Working through a minibinder for a PAS/PAC domain protein

The target is a PAS/PAC domain protein from Betaproteobacteria, possibly one domain of a longer chain. The site of interest spans helices, strands and loops, and mixes hydrophobic side chains with many lysines and arginines.

Target sequence: MNHLPYQAMIEQMTDSAIYADKQGIIRVWNKASENLFGFTREEALGQSLDIIIPEHLRAPHWRGFHAAITTGKTKHGGKATRTKALHKNGGFIYAEVSFCVITDPISGECGSLSTARPAPPKEKN

Starting minibinder, 67 residues: SKEEAIEALKELLDFLDDREEYHEQELNWEMGPQPGTEPYKESERKVKVLKEQIAIVKKALEIVENA

The two are predicted to dock like this:
């Protein structure tokens, strides 16, 4: 094998990278995710994605999440979209988010990988 | 008073803007409600109405500020 630093690549990439299993439990939370959302890896791992989803969006999020996991398809085909999320401090932040459904080749289980970067809030002036 | 009316209209405008942004985010959320479902259609209807209300309140604010 040529050793490739896949774990380090995920940990050190400039965009947030979040992997959630099919129950929506956070299993990967890289350094950029800590910077963007405020939760440390230790705080986020094992938690529901609810920790970064505005409360009123949680029900429709979980309906869409389960549909995407089942079909392997997303609403916008993985196109990055502006998204309002929760920060650890209780406030909202805005991010440009892309995601895809990942199938683990070993277990056959599906999960979601999202990547995100800061975005300005919608203009209000 | 004119000042009280202006403050009330600005507070209403802030509320409507936040509600419009919330529903517009539901339409655009990659893992949010799917097109054609009732939650998606409801958000479409709300965005339309909220944009109309925002325009009305902005006009009212302009009128009161210039009175």

All structures here are computed, and each outcome comes from comparing predicted interfaces rather than from a measurement. Each variant makes one or more replacements in the baseline, meaning the best binder so far. The first baseline is the starting design, which cannot be placed on the target with confidence.

Problem. Is predicted binding diminished in the variant combining Glu26 to Lys, Glu30 to Lys and Met31 to Gln?

Solution. Yes, it is diminished. Position 26 lies in the binder's first helix, and 30 and 31 in the following loop. Two acids turned into lysines might suit a positively charged site poorly, but neither design has a reliable pose, and no single replacement can be blamed.

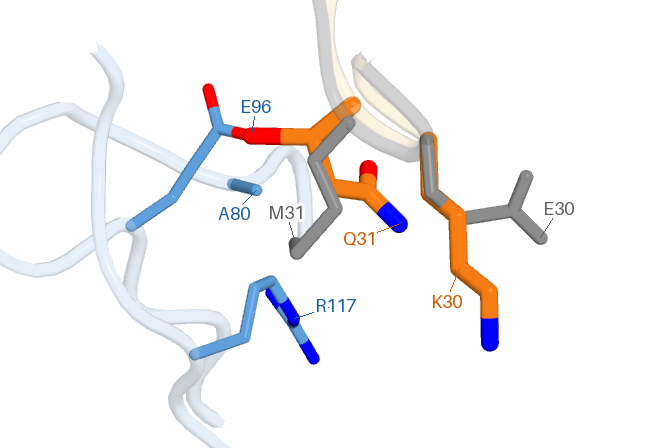
Glu30 to Lys and Met31 to Gln near target Ala80, Glu96 and Arg117, with the old binder laid onto the new pose, old side chains gray, new ones orange and target residues blue. Each close-up shows one of several predicted models, with close polar atoms joined by dashes; the description keeps to bonds found in a majority of the models.

Problem. Does Asp17 to Glu leave predicted binding better or worse than the baseline's?

Solution. Neither; it looks about equal. This first-helix replacement keeps the negative charge and lengthens the side chain by one carbon. The binder's placement remains uncertain, and Asp17 stays.

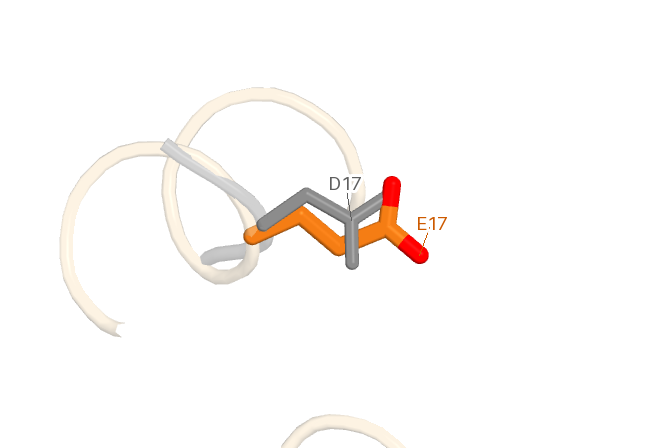
Asp17 to Glu, with the old binder laid onto the new pose and no target residue close enough to draw.

Problem. Will Met31 to Ile let the binder engage the target more strongly?

Solution. No, it is predicted to engage about as strongly. A flexible hydrophobic side chain in the loop becomes a branched one, still with no trustworthy pose to interpret. Met31 stays.

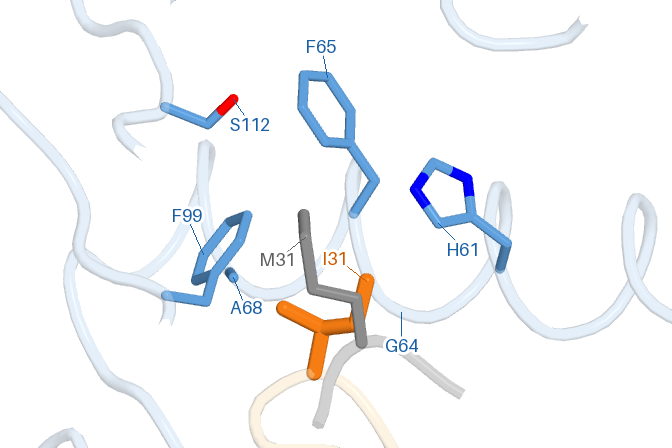
Met31 to Ile, with target His61, Phe65, Ala68 and Phe99.

Problem. Does the Glu21 to Met variant hold on to the target more tightly?

Solution. Seemingly not; its predicted grip loosens. The first helix trades an acid for a hydrophobic side chain, but there are no dependable contacts to explain the result. The starting design remains the baseline.

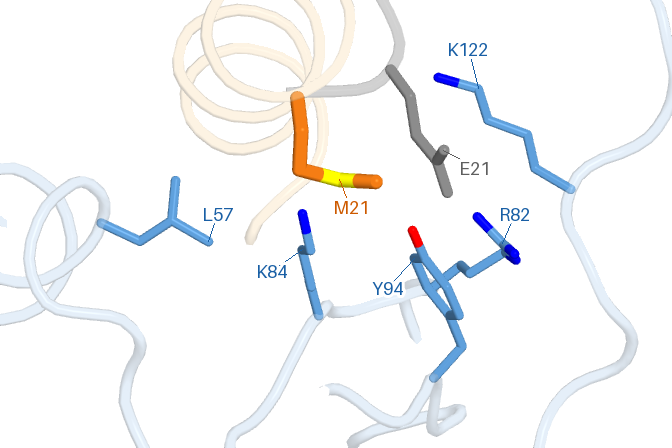
Glu21 to Met, with target Arg82, Lys84, Tyr94 and Lys122.

Problem. Is binding to the target diminished in the Thr37 to Asp variant?

Solution. No; predicted binding is enhanced, and Asp37 is carried forward. The binder now takes a definite pose, yet this loop residue makes no consistent contact with the target. Added negative charge may complement the basic site from a distance, though that is only an inference.

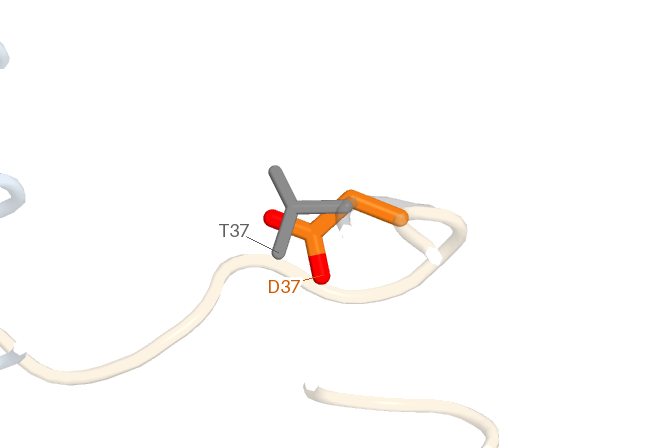
Thr37 to Asp, with no target residue near enough to draw.

Problem. Decide whether Pro33 to Gly leaves the design binding better or worse than the baseline.

Solution. Far better in the prediction, so Gly33 joins the baseline. The loop proline rested against target Pro60 and made a backbone hydrogen bond to target Lys75, whereas glycine only grazes target Gly64, Ala67 and Lys75.

The gains appear in the first helix, where binder Gln25 now meets target Leu57, binder Asn28 meets target Thr81, and binder Glu26 shifts from the target's His56 to its Pro60. Binder Glu21 gives up a salt bridge with target Lys84, and binder Leu27 a backbone hydrogen bond to target Lys75. Proline restricts the backbone while glycine frees it, so the new loop plausibly lets the helix seat better.

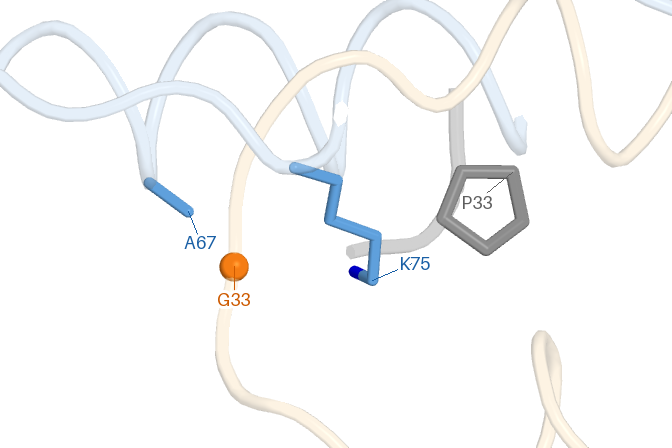
Pro33 to Gly near target Ala67 and Lys75, with the old binder laid onto the new pose.

Problem. Will Met31 to Phe let the binder engage the target more strongly?

Solution. No, the modelled engagement is weaker, and the baseline keeps Met31. Methionine lies against target His76 and Phe99. The phenyl ring touches target His61, Gly64, Phe65, Thr74 and Phe99, and the hydrogen bond between this residue's backbone and that of target Lys75 survives. Wider contact need not mean a better fit; perhaps the rigid ring sits awkwardly in this version of the binder.

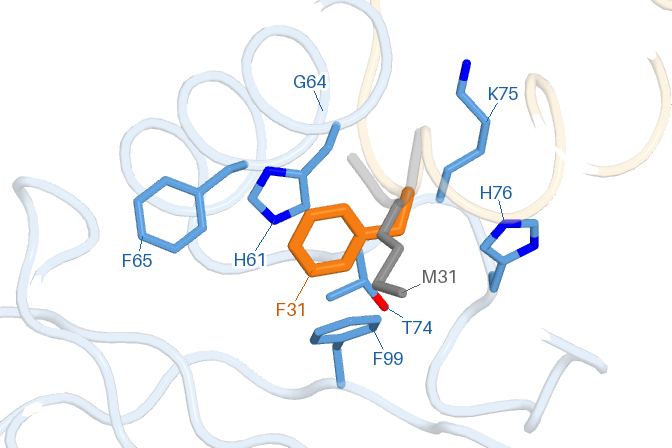
Met31 to Phe, with target His61, Phe65, Lys75, His76 and Phe99.

Problem. Does the Glu30 to Gln variant hold on to the target more tightly?

Solution. Seemingly not; its computed grip loosens, so Glu30 stays. Both side chains lean on target Pro60, but only glutamate forms salt bridges with target Arg63 and Lys75. Glutamine is similar in size but neutral, which suggests that the cost comes from losing those charge pairs with nothing to replace them.

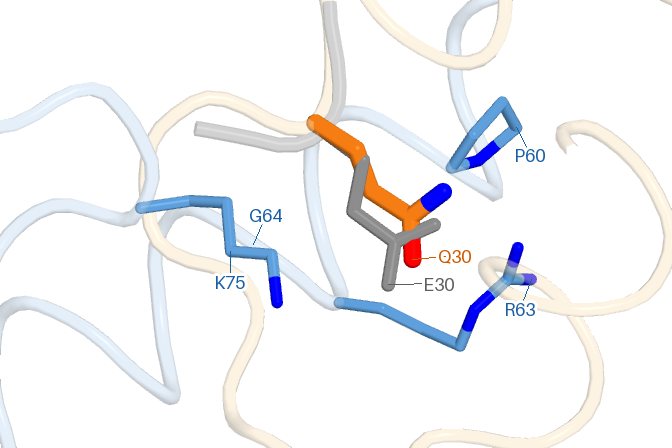
Glu30 to Gln, with target Pro60, Arg63 and Lys75.

Problem. Is predicted binding diminished in the Asp14 to Pro variant?

Solution. No, it is about the same, and the baseline stands. Neither residue holds a steady contact from this spot in the first helix, although neighboring Leu13 loses its touch on target Asn125. Proline tends to disrupt helices, so an unchanged interface prediction is no assurance about the fold.

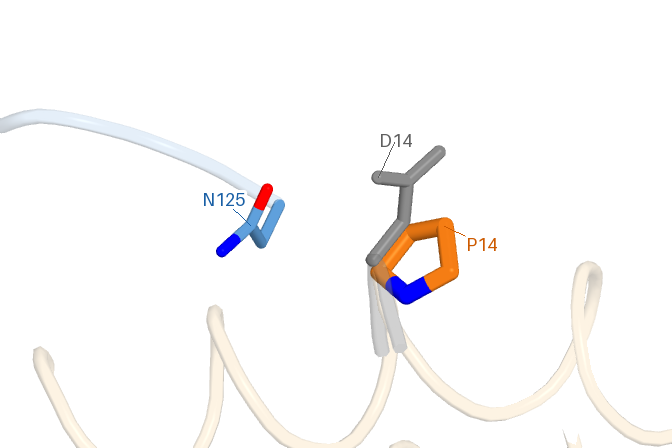
Asp14 to Pro, with target Asn125.

Problem. Do Trp29 to His, Met31 to Ala and Tyr40 to Phe together leave binding better or worse than the baseline's?

Solution. Predicted binding is far worse, and the variant is dropped. It no longer has a reliable pose. In the baseline, Trp29 at the end of the first helix nestles among target Ile53, Pro54, Leu57, His61, Thr83, Lys84 and Ala85, and hydrogen bonds to that lysine's backbone. Binder Met31 touches target His76 and Phe99, while Tyr40 in the binder's second helix rests on target Lys75.

Histidine and alanine offer much less hydrophobic surface, and phenylalanine lacks tyrosine's hydroxyl. Lost packing is a likely cause, but the three effects cannot be separated.

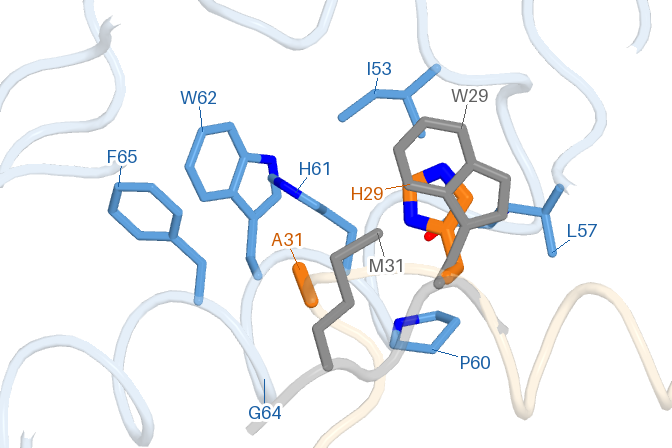
Trp29 to His and Met31 to Ala, laid onto the earlier pose near target Ile53, Leu57, His61 and Phe65.

Problem. Will Glu30 to Ser let the binder engage the target more strongly?

Solution. No, it is expected to engage about as strongly, and Glu30 is retained. Serine still touches target Pro60 but loses the salt bridges to target Arg63 and Lys75. Binder Met31 trades its contacts with target Lys75 and His76 for target Phe65, and binder Tyr40 leaves target Lys75. However, binder Asp37 now pairs with target Arg63. That substitute salt bridge may explain why serine is tolerated where glutamine is not.

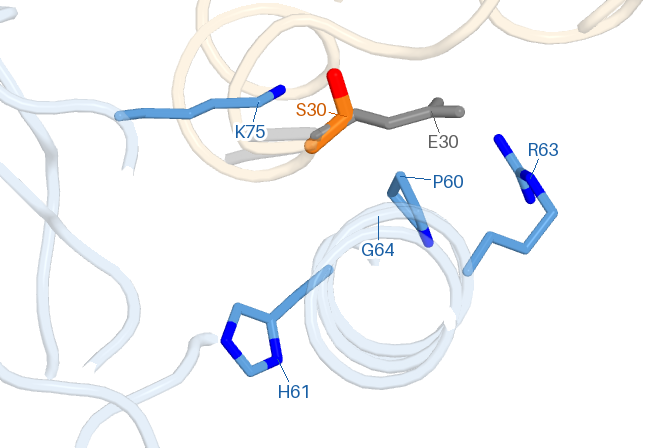
Glu30 to Ser, with target Pro60, Arg63 and Lys75.

Problem. Does the variant with Met31 to Phe, Ser43 to Thr and Val49 to Ala hold on more tightly?

Solution. Seemingly yes; its predicted grip tightens, and all three replacements enter the baseline. Where methionine touched target His76 and Phe99, the ring lies against target His61, Val97 and Phe99, keeping the backbone bond to target Lys75. Binder Asn28 and Glu30 gain backbone hydrogen bonds to target Thr81 and His76, respectively, and Glu30 shifts its packing from target Arg63 to Lys75. Binder Leu13 and Glu21 ease away from target Asn125 and Tyr94.

Positions 43 and 49, in the binder's second helix, make no steady target contact before or after. Since Phe31 alone was unfavorable, one or both presumably help indirectly, perhaps by changing how the ring is presented.

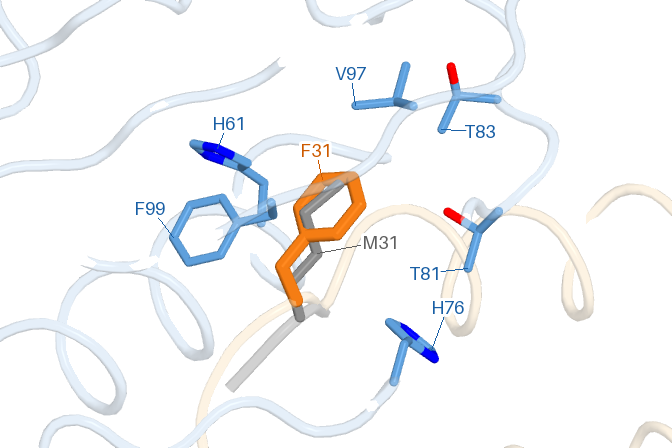
Met31 to Phe, with target His61, His76, Val97 and Phe99.

Problem. Is binding to the target diminished in the Leu13 to Ala variant?

Solution. No, modelled binding is essentially unchanged, and Leu13 stays. This first-helix leucine only brushes target Asn125, so there seems little to lose. Alanine makes no lasting contact, while binder Asp17 gains a hydrogen bond to the backbone of target Asn125.

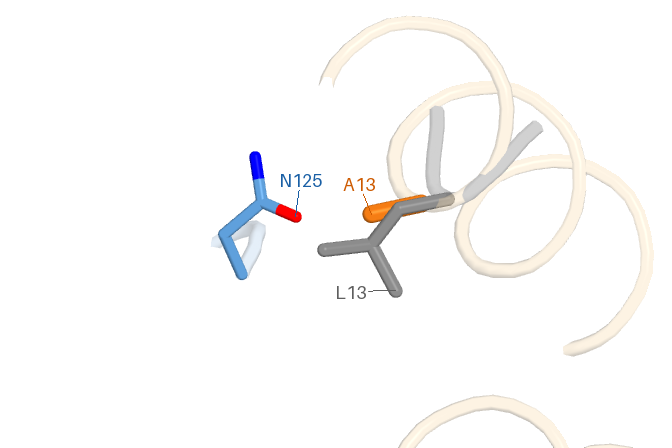
Leu13 to Ala, with target Asn125.

Problem. Decide whether Glu26 to Pro, Glu30 to Arg and Lys58 to Arg together leave binding better or worse.

Solution. Far worse, by prediction, so the baseline is unchanged. The variant cannot be placed reliably. Binder Glu26 had rested on target Leu57 and Pro60, binder Glu30 had paired with target Arg63 and Lys75, and Lys58 in the binder's second helix had hydrogen bonded to target Asn125. Proline may distort the first helix, and arginine at 30 may repel the target's positive charges. The change at 58 is chemically milder, but none is tested alone.

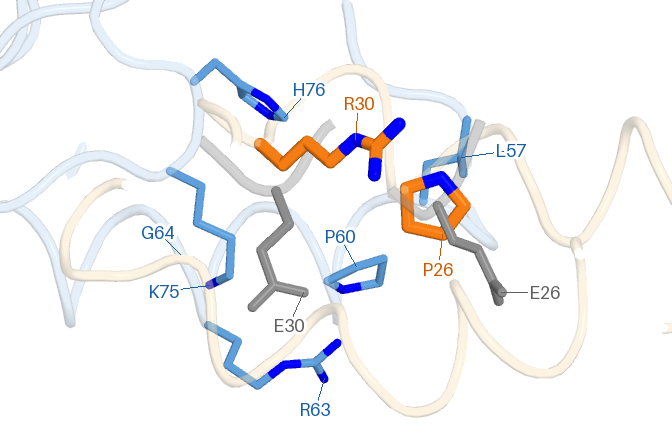
Glu26 to Pro and Glu30 to Arg, laid onto the earlier pose near target Leu57, Pro60, Arg63 and Lys75.

Problem. Will Tyr22 to Arg, Glu30 to Asp and Phe31 to Tyr let the binder engage more strongly?

Solution. No, less strongly in the prediction, and none is kept. Position 22, in the first helix, touches target His56 either way. The shorter Asp30 keeps the salt bridge to target Arg63 and bonds to the backbone of target Gly64, but loses target Lys75 and His76. Binder Tyr31 leaves target Val97, meets target Phe65 and Ala68, and hydrogen bonds to target Ser112.

Nearby, binder Trp29 swaps target Pro54 for Phe99, and binder Asn28 loses its bond to target Thr81. The new polar contacts apparently fail to repay these shifts, though the responsible replacement is unknown.

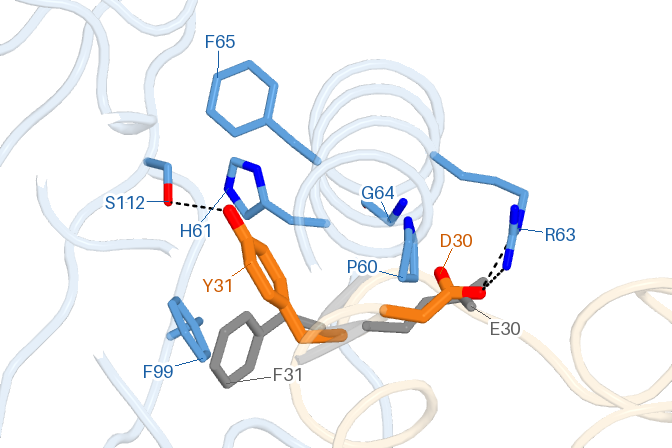
Glu30 to Asp and Phe31 to Tyr, with target Arg63, Gly64, Phe65, Phe99 and Ser112.

Problem. Does the Phe31 to Gly variant hold on to the target more tightly?

Solution. Seemingly not; its predicted grip loosens greatly, and Phe31 stays. Glycine abandons target His61, Val97 and Phe99 and merely skims target Lys75 and His76. Binder Asn28, Glu30 and Gly33 also lose backbone hydrogen bonds to target Thr81, His76 and Lys73, respectively, while binder Glu21 regains target Tyr94. A sizeable hydrophobic side chain here appears to anchor the whole loop.

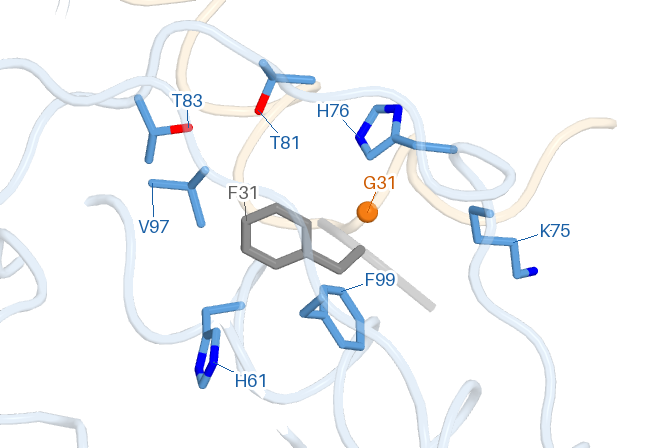
Phe31 to Gly, with target His61, Lys75, His76, Val97 and Phe99.

The best design overall carries Met31 to Phe, Pro33 to Gly, Thr37 to Asp, Ser43 to Thr and Val49 to Ala. It has a confidently modelled interface and is predicted to bind far better than the start.

Final sequence: SKEEAIEALKELLDFLDDREEYHEQELNWEFGGQPGDEPYKETERKVKALKEQIAIVKKALEIVENA

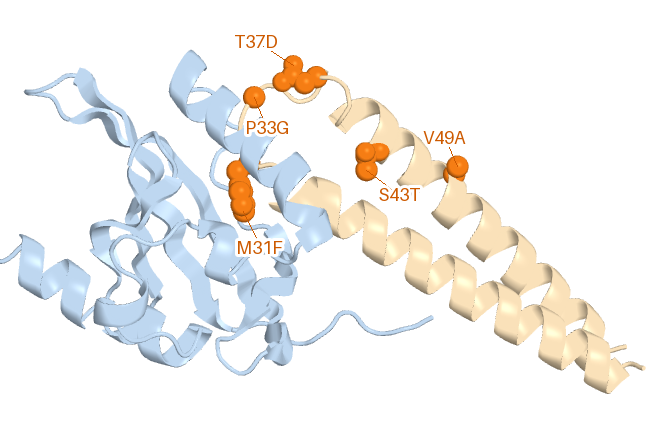
The whole final complex, with the target pale blue, the binder pale orange and side chains that differ from the start as orange spheres.

The predictions favor an interface centered on the end of the binder's first helix and the following loop. Binder Trp29 supplies a large aromatic ring among target Ile53, Leu57 and His61, supported by binder Gln25, Glu26 and Asn28. Position 31 wants hydrophobic bulk against target Phe99, with phenylalanine surpassing methionine only alongside Thr43 and Ala49. Glycine is much preferred to proline at 33. Acids at 30 and 37 complement target Arg63 and Lys75, and further acids along the first helix pair with target Lys122 and Lys124.

The predictions disfavor removing the side chain at binder position 31, or neutralizing position 30 without a compensating salt bridge. On the less certain evidence of combined replacements, they also argue against shrinking Trp29, putting proline at 26, and bringing a positive charge to position 30.